The target is a T9SS type A sorting domain-containing protein from Chryseobacterium, and the sequence used here may be just one domain of it. The site lay across a set of β-strands and their adjoining loops, and the binder was a 124-residue nanobody.

Target sequence: MKSGQKLNIAIKNAKRNLKAEIYDMTGQLLTAARGSVEEINKKVNDRMQNLKTGIYIISIYDEDTSLYQSKIIKE

Starting nanobody sequence: QVQLQQSGGGLVQAGGSLRLSCAASGRTSSIKSVGWFRQAPGKEREFVGGIRLSINLLTYADSVRGRFTISRDDAKATVYLQMNSLKPEDTAVYYCATGTTGGSILSRDTYDIWGQGTQVTVSS

The predicted pose of the binder on its target:
Amino acid sequence: MKSGQKLNIAIKNAKRNLKAEIYDMTGQLLTAARGSVEEINKKVNDRMQNLKTGIYIISIYDEDTSLYQSKIIKE
Amino acid sequence: QVQLQQSGGGLVQAGGSLRLSCAASGRTSSIKSVGWFRQAPGKEREFVGGIRLSINLLTYADSVRGRFTISRDDAKATVYLQMNSLKPEDTAVYYCATGTTGGSILSRDTYDIWGQGTQVTVSS
């Protein structure tokens, strides 16, 4: 992910209580956020702006079900 | 509330292999990370490898990378440490540990429940 770029997390169905988690490569949980797709996109992007260069994992859940998981390279 | 039972250690010649098991019972759904540590006589307990279960993230100490592999069997609530190309310096008591927090899988502080330990001895 290049400096200044924003993630666009697109999940079907307007779920209102999703959980988003950001981990570093040591498995440390850096943030957890809940909300709609719009709210977690904002919160995830806000947090990513403050992270140092590195590799991170973003996971999105509906209750206990994983909907999205991706490695993100912050440059 | 979580109990850990280790098995699979023993004596093996250099170049050989062993598989360690760490079986969890009790409130196993609360477990978020599993770590493997080892302690040789006169040394401090050191990190070997670990897994963040929710994202299946595996991390290994440099000294074992490429030789040791962590795997899991969720149906049995068991995590394994496959140890290949064993060296005499791998001789130690091996501990599995579980944590319920989002802490780094490298850190001993992340883990609150520890297995009883399994001796691994590698002869030259």
């Amino acid at each position: 992910m290049k400096s200044g770029q924003k993630l666009n997390i697109a999940i079907k169905n307007a779920k209102r209580n999703l959980k988003a988690e950001i981990y570093d490569m040591t498995g440390q949980l850096l943030t957890a956020a809940r909300g709609s797709v719009e709210e977690i996109n904002k919160k995830v992007n806000d947090r990513m702006q403050n992270l140092k260069t590195g590799i991170y994992i973003i996971s999105i859940y509906d209750e206990d079900t994983s909907l999205y998981q991706s490695k993100i390279i912050k440059e | 509330q979580v109990q850990l039972q280790q098995s699979g250690g023993g004596l093996v010649q250099a170049g050989g292999s062993l598989r360690l098991s760490c079986a969890a019972s009790g409130r196993t759904s609360s477990i978020k990370s599993v770590g493997w540590f080892r302690q040789a006589p006169g040394k401090e307990r050191e990190f070997v490898g670990g897994i963040r279960l929710s994202i299946n993230l595996l991390t290994y100490a440099d000294s074992v990378r490429g030789r040791f592999t962590i795997s899991r069997d969720d149906a049995k609530a068991t995590v394994y440490l496959q140890m290949n190309s064993l060296k005499p310096e791998d001789t130690a008591v091996y501990y599995c540990a579980t944590g319920t927090t989002g802490g780094s899988i490298l850190s001993r502080d992340t883990y609150d429940i520890w297995g009883q330990g399994t001796q691994v001895t590698v002869s030259s």

Residues are numbered sequentially along each chain, without an antibody numbering scheme. All structures and binding outcomes were computed, and none was measured.

In the starting model, the nanobody's CDR2 (R52, S54, I55, L57) met target Y23, I57 and Q69 on the strands and M25 and G27 in a loop. CDR3 (G102, S104, I105, L106) lay along that loop at target T26 and L29. Each mutant was made from the best design so far and compared with it. All substitutions are in the binder.

## Mutant 1: I105L

I105 in CDR3 rested against target T26 and shared a backbone hydrogen bond with it. The binder bearing I105L was predicted to stick to the target better than the starting design. Leucine kept these contacts and also reached target G27. It branches farther from the backbone than isoleucine, which may suit the surface left open by a glycine. I105L was carried forward.

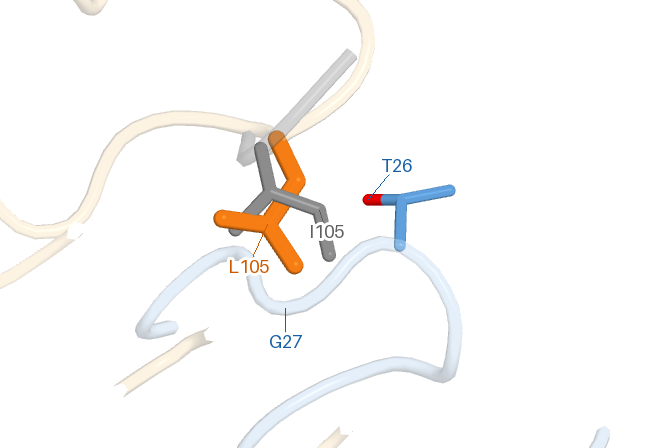
I105L beside target T26 and G27, with the old side chain in gray, the new one in orange and target residues in blue. In every panel, a dashed line is a polar contact in that particular model; the text follows the consensus of the predictions, so the two can differ.

## Mutant 2: I55Y

I55 in CDR2 nestled against target Y23, I57 and Q69, with a backbone hydrogen bond to Q69. Going by the prediction, I55Y probably impaired binding severely. The mutant could not be placed reliably on the target, so its contacts are unknown. A tyrosine ring may be too bulky for a spot that fitted isoleucine.

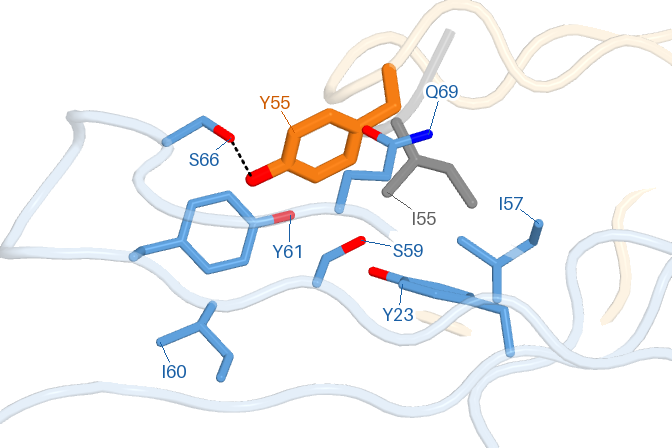
I55Y with target Y23, I57, Y61 and Q69.

## Mutant 3: L57R

Binder L57, also in CDR2, lay on target M25 and I57. With L57R introduced, the predicted affinity fell sharply. No trustworthy model of the complex emerged. Both target side chains are nonpolar and would offer little compensation for stripping water from a charged arginine.

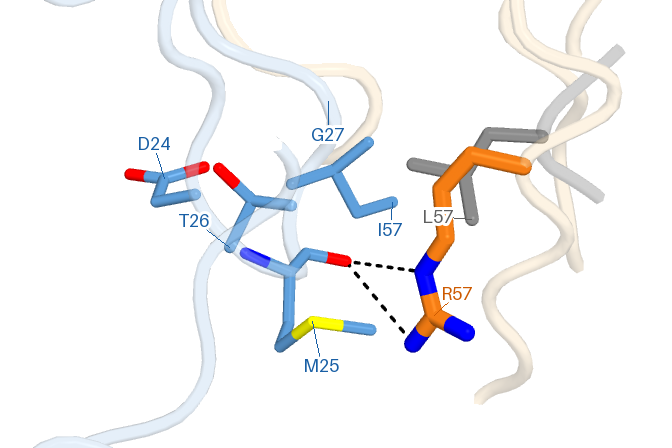
L57R with target M25, G27 and I57.

## Mutant 4: L57F + T101S + G102S

L57 covered target M25 and I57. In CDR3, T101 had no lasting contact, and G102 formed a backbone hydrogen bond with target L29. The binder bearing L57F + T101S + G102S was predicted to hold the target better than the best design so far.

F57 extended the leucine's contacts to target G27, S102 kept the backbone bond and added packing against L29, and S101 stayed off the target. A broader nonpolar side chain plausibly suits the M25 patch, but this mutant could not apportion the credit. All three substitutions were kept.

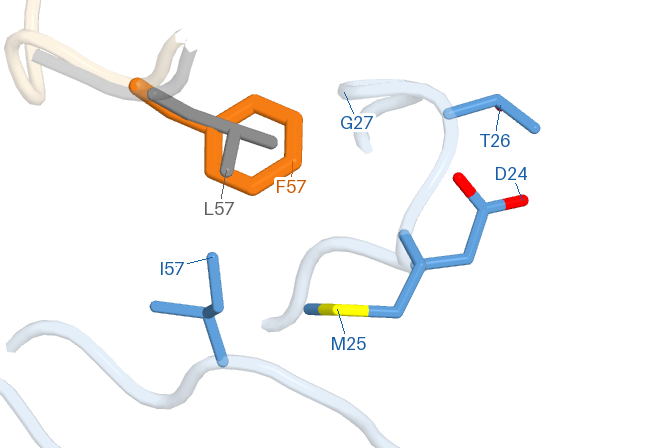
L57F with target M25, G27 and I57.

## Mutant 5: S104Q

S104 in CDR3 was hydrogen-bonded to target T26. In the modelled complex, S104Q probably weakened binding. Glutamine leaned on target T26 and Q28 without making that bond, and binder L105 and L106 both lost their packing on T26. The longer side chain seems to have displaced its neighbors.

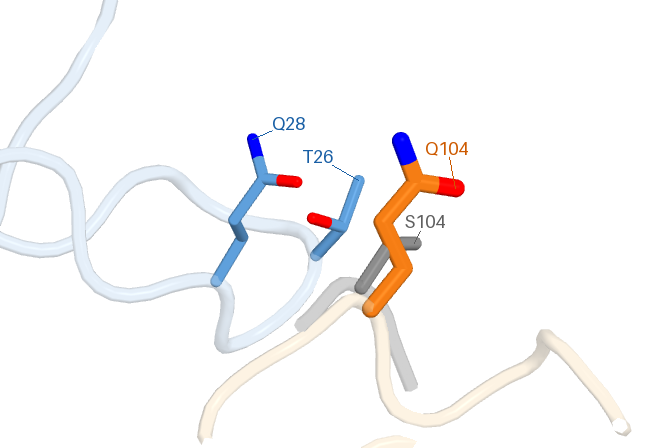
S104Q with target T26 and Q28.

## Mutant 6: R52L + F57L + S102M

R52 in CDR2 lay against target Y23 and hydrogen-bonded to the backbone of G27. F57 covered target M25, G27 and I57, and S102 held target L29. With R52L + F57L + S102M introduced, the computed affinity dropped steeply.

L52 touched Y23 and G27 but could not supply the hydrogen bond, L57 retained only M25, and M102 left L29 for Y23. Binder S54 also lost its bond to Y23, while S104 gained a backbone bond to target Q28. The interface had rearranged, and no single substitution could be blamed.

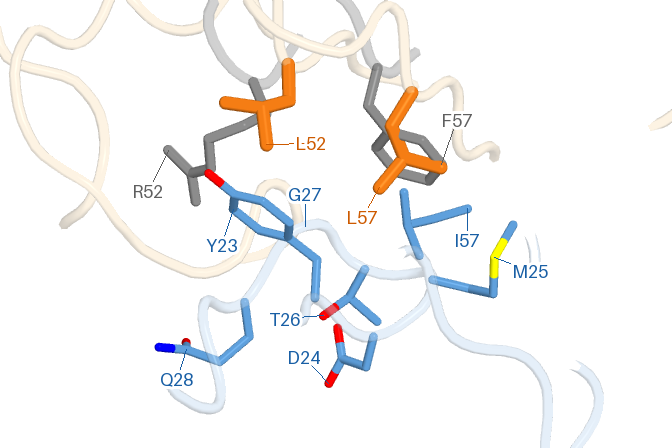
F57L and R52L with target Y23, M25, G27 and I57.

## Mutant 7: S54R

S54 in CDR2 made a hydrogen bond to target Y23. The binder bearing S54R was expected to bind more tightly than the best design so far. Arginine gave up that bond, formed a salt bridge with target E21, and both hydrogen-bonded to and lay against target Y61. Reaching these residues apparently outweighed the nearby positive charge of target K19. S54R was carried forward.

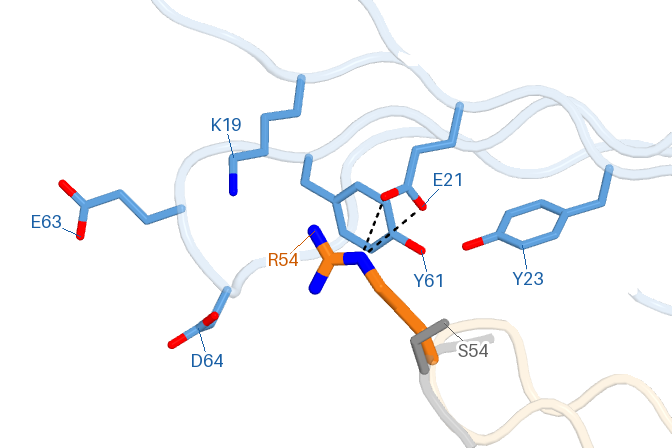
S54R with target K19, E21, Y23 and Y61.

## Mutant 8: R52S

R52 bridged target Y23 and the backbone of G27. According to the calculation, R52S probably damaged binding badly. Serine made no persistent contact, and binder I55 lost its packing on target Q69, although F57 picked up target T26. Serine is presumably too short to tie the strand and loop together as arginine did.

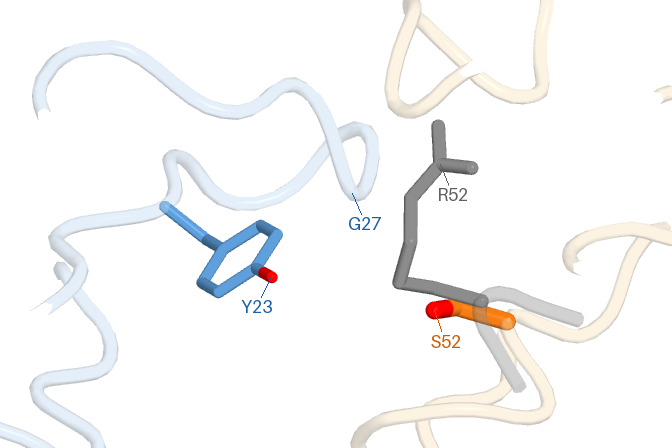
R52S with target Y23 and G27.

## Mutant 9: L105A

L105 covered target T26 and G27 and had a backbone hydrogen bond with T26. With L105A introduced, the predicted affinity fell a long way. The backbone bond survived, but the packing was gone, and a new contact between binder F57 and T26 did not make up for it. This suggests that the leucine side chain itself mattered.

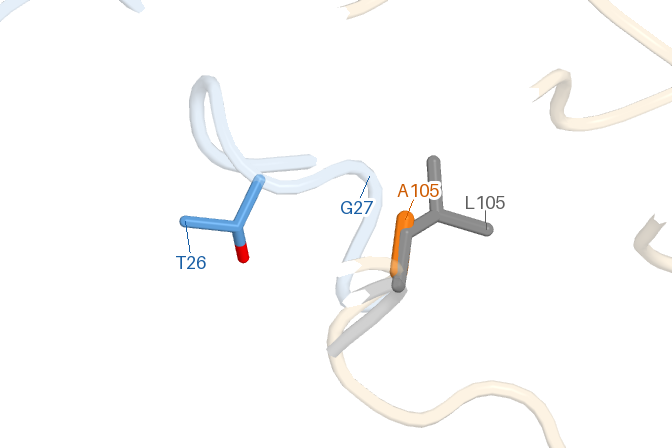
L105A with target T26 and G27.

## Mutant 10: R54K

R54 paired with target E21 and engaged Y61, close to K19. The binder bearing R54K was predicted to stick about as well as the best design so far. Lysine kept the salt bridge and the packing on Y61, with the hydrogen bond to Y61 now involving backbone. Either long, positive side chain appeared to serve, and R54 was retained.

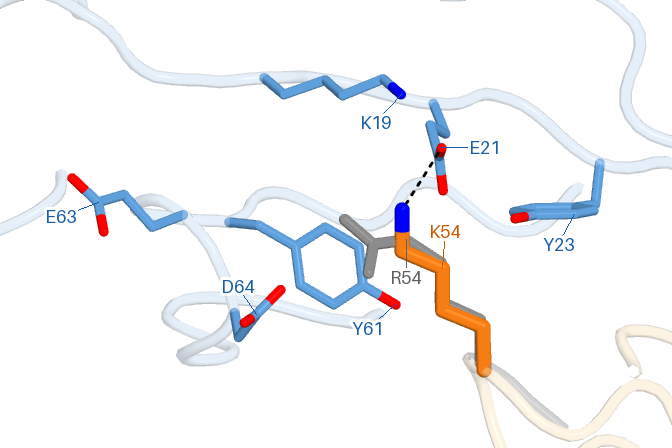
R54K with target K19, E21 and Y61.

## Mutant 11: I55T

I55 sat among target Y23, I57 and Q69. By the modelled result, I55T probably cost a great deal of binding. Threonine kept Y23 and Q69, including the backbone bond, but no longer reached target I57. Since both this smaller residue and the larger tyrosine fared badly, the spot seems to need a closely fitting nonpolar side chain.

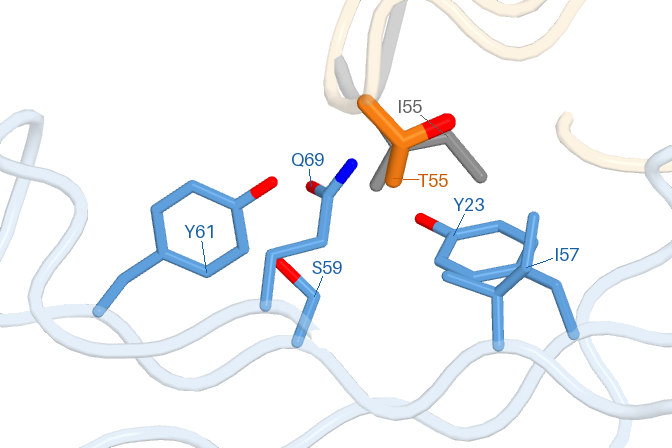
I55T with target Y23, I57 and Q69.

## Mutant 12: G103R

G103 in CDR3 only grazed target G27 and Q28. With G103R introduced, the computed affinity held roughly steady. Arginine made no more contact than glycine had, so its side chain probably pointed into solvent. The substitution was not kept.

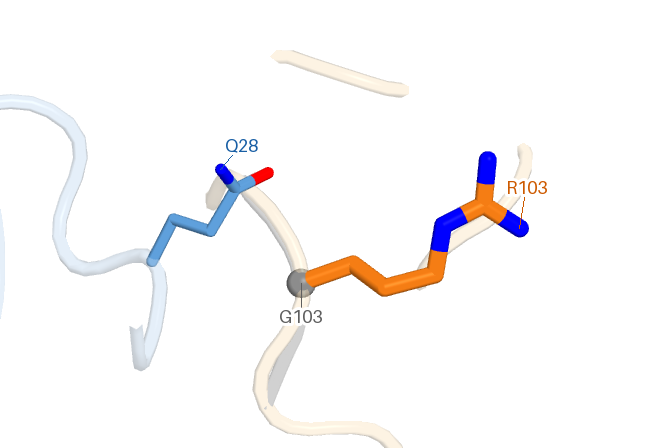
G103R with target Q28.

## Mutant 13: T59D

Binder T59 in CDR2 just brushed target M25. The binder bearing T59D was predicted to bind less well than the best design so far. Aspartate made only glancing contact with target M25 and T26, which does little to explain the loss. An unpaired charge beside the nonpolar methionine is one possible cause.

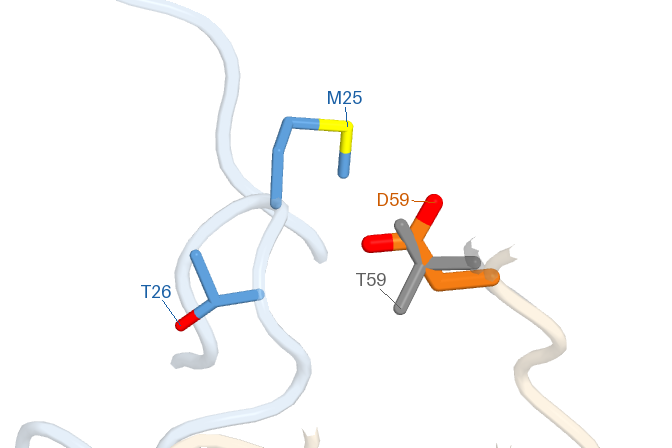
T59D with target M25 and T26.

## Mutant 14: S104L

S104 supplied a hydrogen bond to target T26. Judging from the prediction, S104L probably undermined binding heavily. The mutant had no dependable binding position. Leucine cannot make the side-chain bond and, like glutamine, is bigger than serine, so this position may need to be both small and polar.

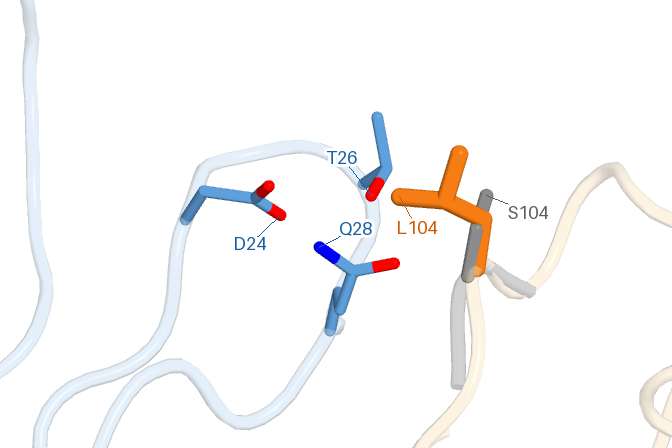
S104L, with the mutant overlaid on the earlier design's pose, near target D24, T26 and Q28.

## Mutant 15: S102G

S102 touched target L29 and shared a backbone hydrogen bond with it. With S102G introduced, the predicted affinity was about unchanged. Glycine kept the bond but lost the packing, and binder R54 lost its salt bridge to target E21. Neither lost contact appeared essential on this evidence, and the gain in mutant 4 more likely came from its other substitutions. S102 stayed in the design.

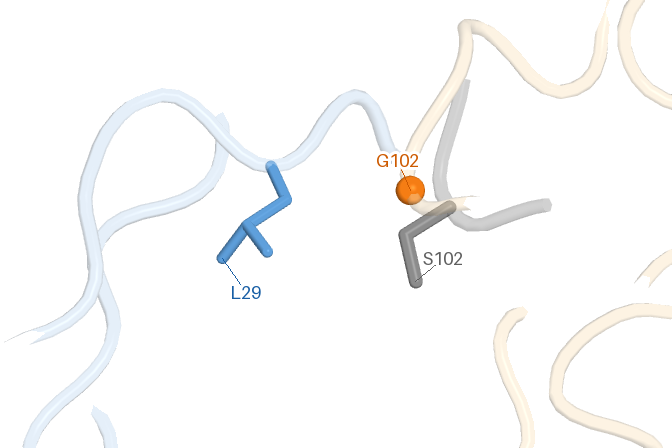
S102G with target L29.

## Mutant 16: R54A + F57L + S102G

R54 engaged target E21 and Y61, F57 covered target M25, G27 and I57, and S102 lay against target L29. The binder bearing R54A + F57L + S102G was expected to stick more weakly than the best design so far.

A54 only skimmed target Y23 and Y61, L57 kept M25 and I57 but lost G27, and G102 kept just the backbone bond. Because S102G alone had been about neutral, the loss probably came from position 54, position 57 or both.

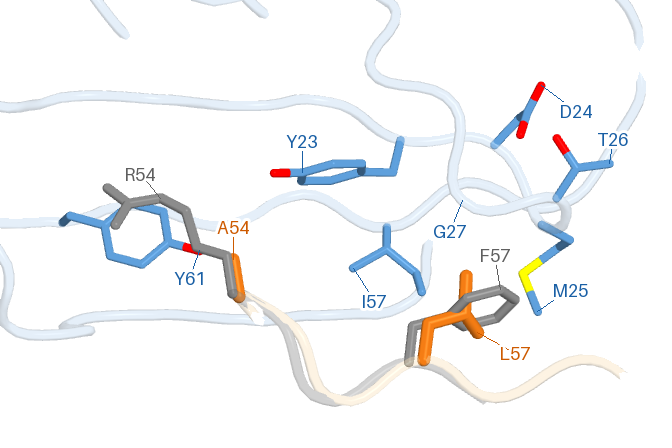
F57L and R54A with target Y23, M25, G27, I57 and Y61.

## Mutant 17: L105H

L105 spanned target T26 and G27. In the computed comparison, L105H probably reduced binding greatly. Histidine preserved the backbone bond and the contact with G27 but, like alanine, lost the packing on T26. A flat, polar ring seems a poor replacement for an aliphatic side chain against this threonine.

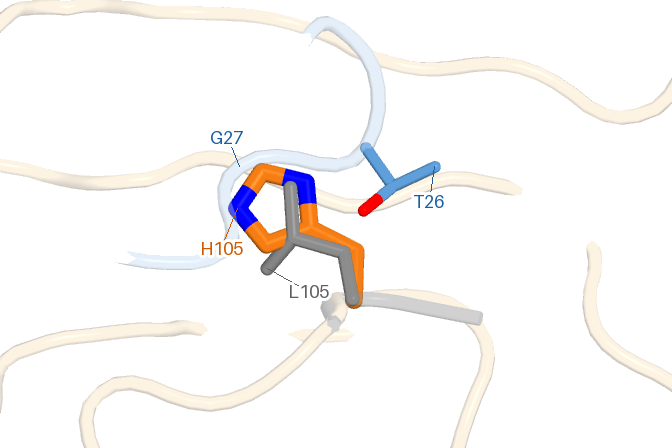
L105H with target T26 and G27.

## Mutant 18: R52K + S104D + L105I

R52 held target Y23 and G27, S104 was bonded to target T26, and L105 covered T26 and G27. With R52K + S104D + L105I introduced, the predicted affinity plunged. The complex could not be modelled with confidence, so the causes could not be separated. L105I undid an earlier gain, lysine lacks arginine's flat hydrogen-bonding head, and aspartate brought a charge next to T26.

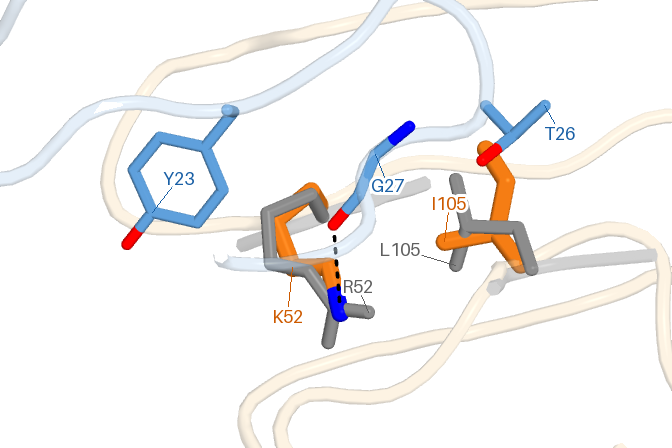
R52K and L105I with target Y23, T26 and G27.

## The final design

The best design overall was mutant 7, which carried S54R + L57F + T101S + G102S + I105L. It was predicted to bind far better than the starting nanobody, and its interface was modelled with confidence.

Final nanobody sequence: QVQLQQSGGGLVQAGGSLRLSCAASGRTSSIKSVGWFRQAPGKEREFVGGIRLRINFLTYADSVRGRFTISRDDAKATVYLQMNSLKPEDTAVYYCATGTSSGSLLSRDTYDIWGQGTQVTVSS

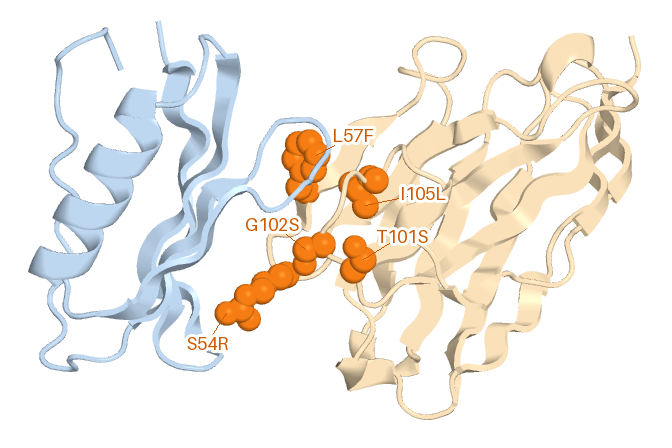
The whole final complex, with the target in pale blue, the binder in pale orange and the side chains that differ from the start as orange spheres.

## What the target wants from a binder

On the strands, the predictions favored a CDR2 with arginine at 52, lying on target Y23 and bonding to the G27 backbone, and isoleucine at 55, fitting against target Y23, I57 and Q69. They favored arginine or lysine at 54, long enough to reach target E21 and Y61. Position 57 suited a nonpolar residue over target M25 and I57, with phenylalanine the likely preference, though it was never tested alone.

Along the target's loop, they favored a CDR3 with backbone hydrogen bonds from 102 to L29 and from 105 to T26, a small serine at 104 bonded to T26, and leucine at 105 covering T26 and G27. Binder L106 also rested on T26 but was not varied. Position 102 accepted serine or glycine, and 103 accepted glycine or arginine.

The predictions argued against shortening 52, putting bulky or polar residues at 55, enlarging 104, and making 105 small or polar. They also disfavored charge near target M25, whether arginine at binder position 57 or aspartate at 59.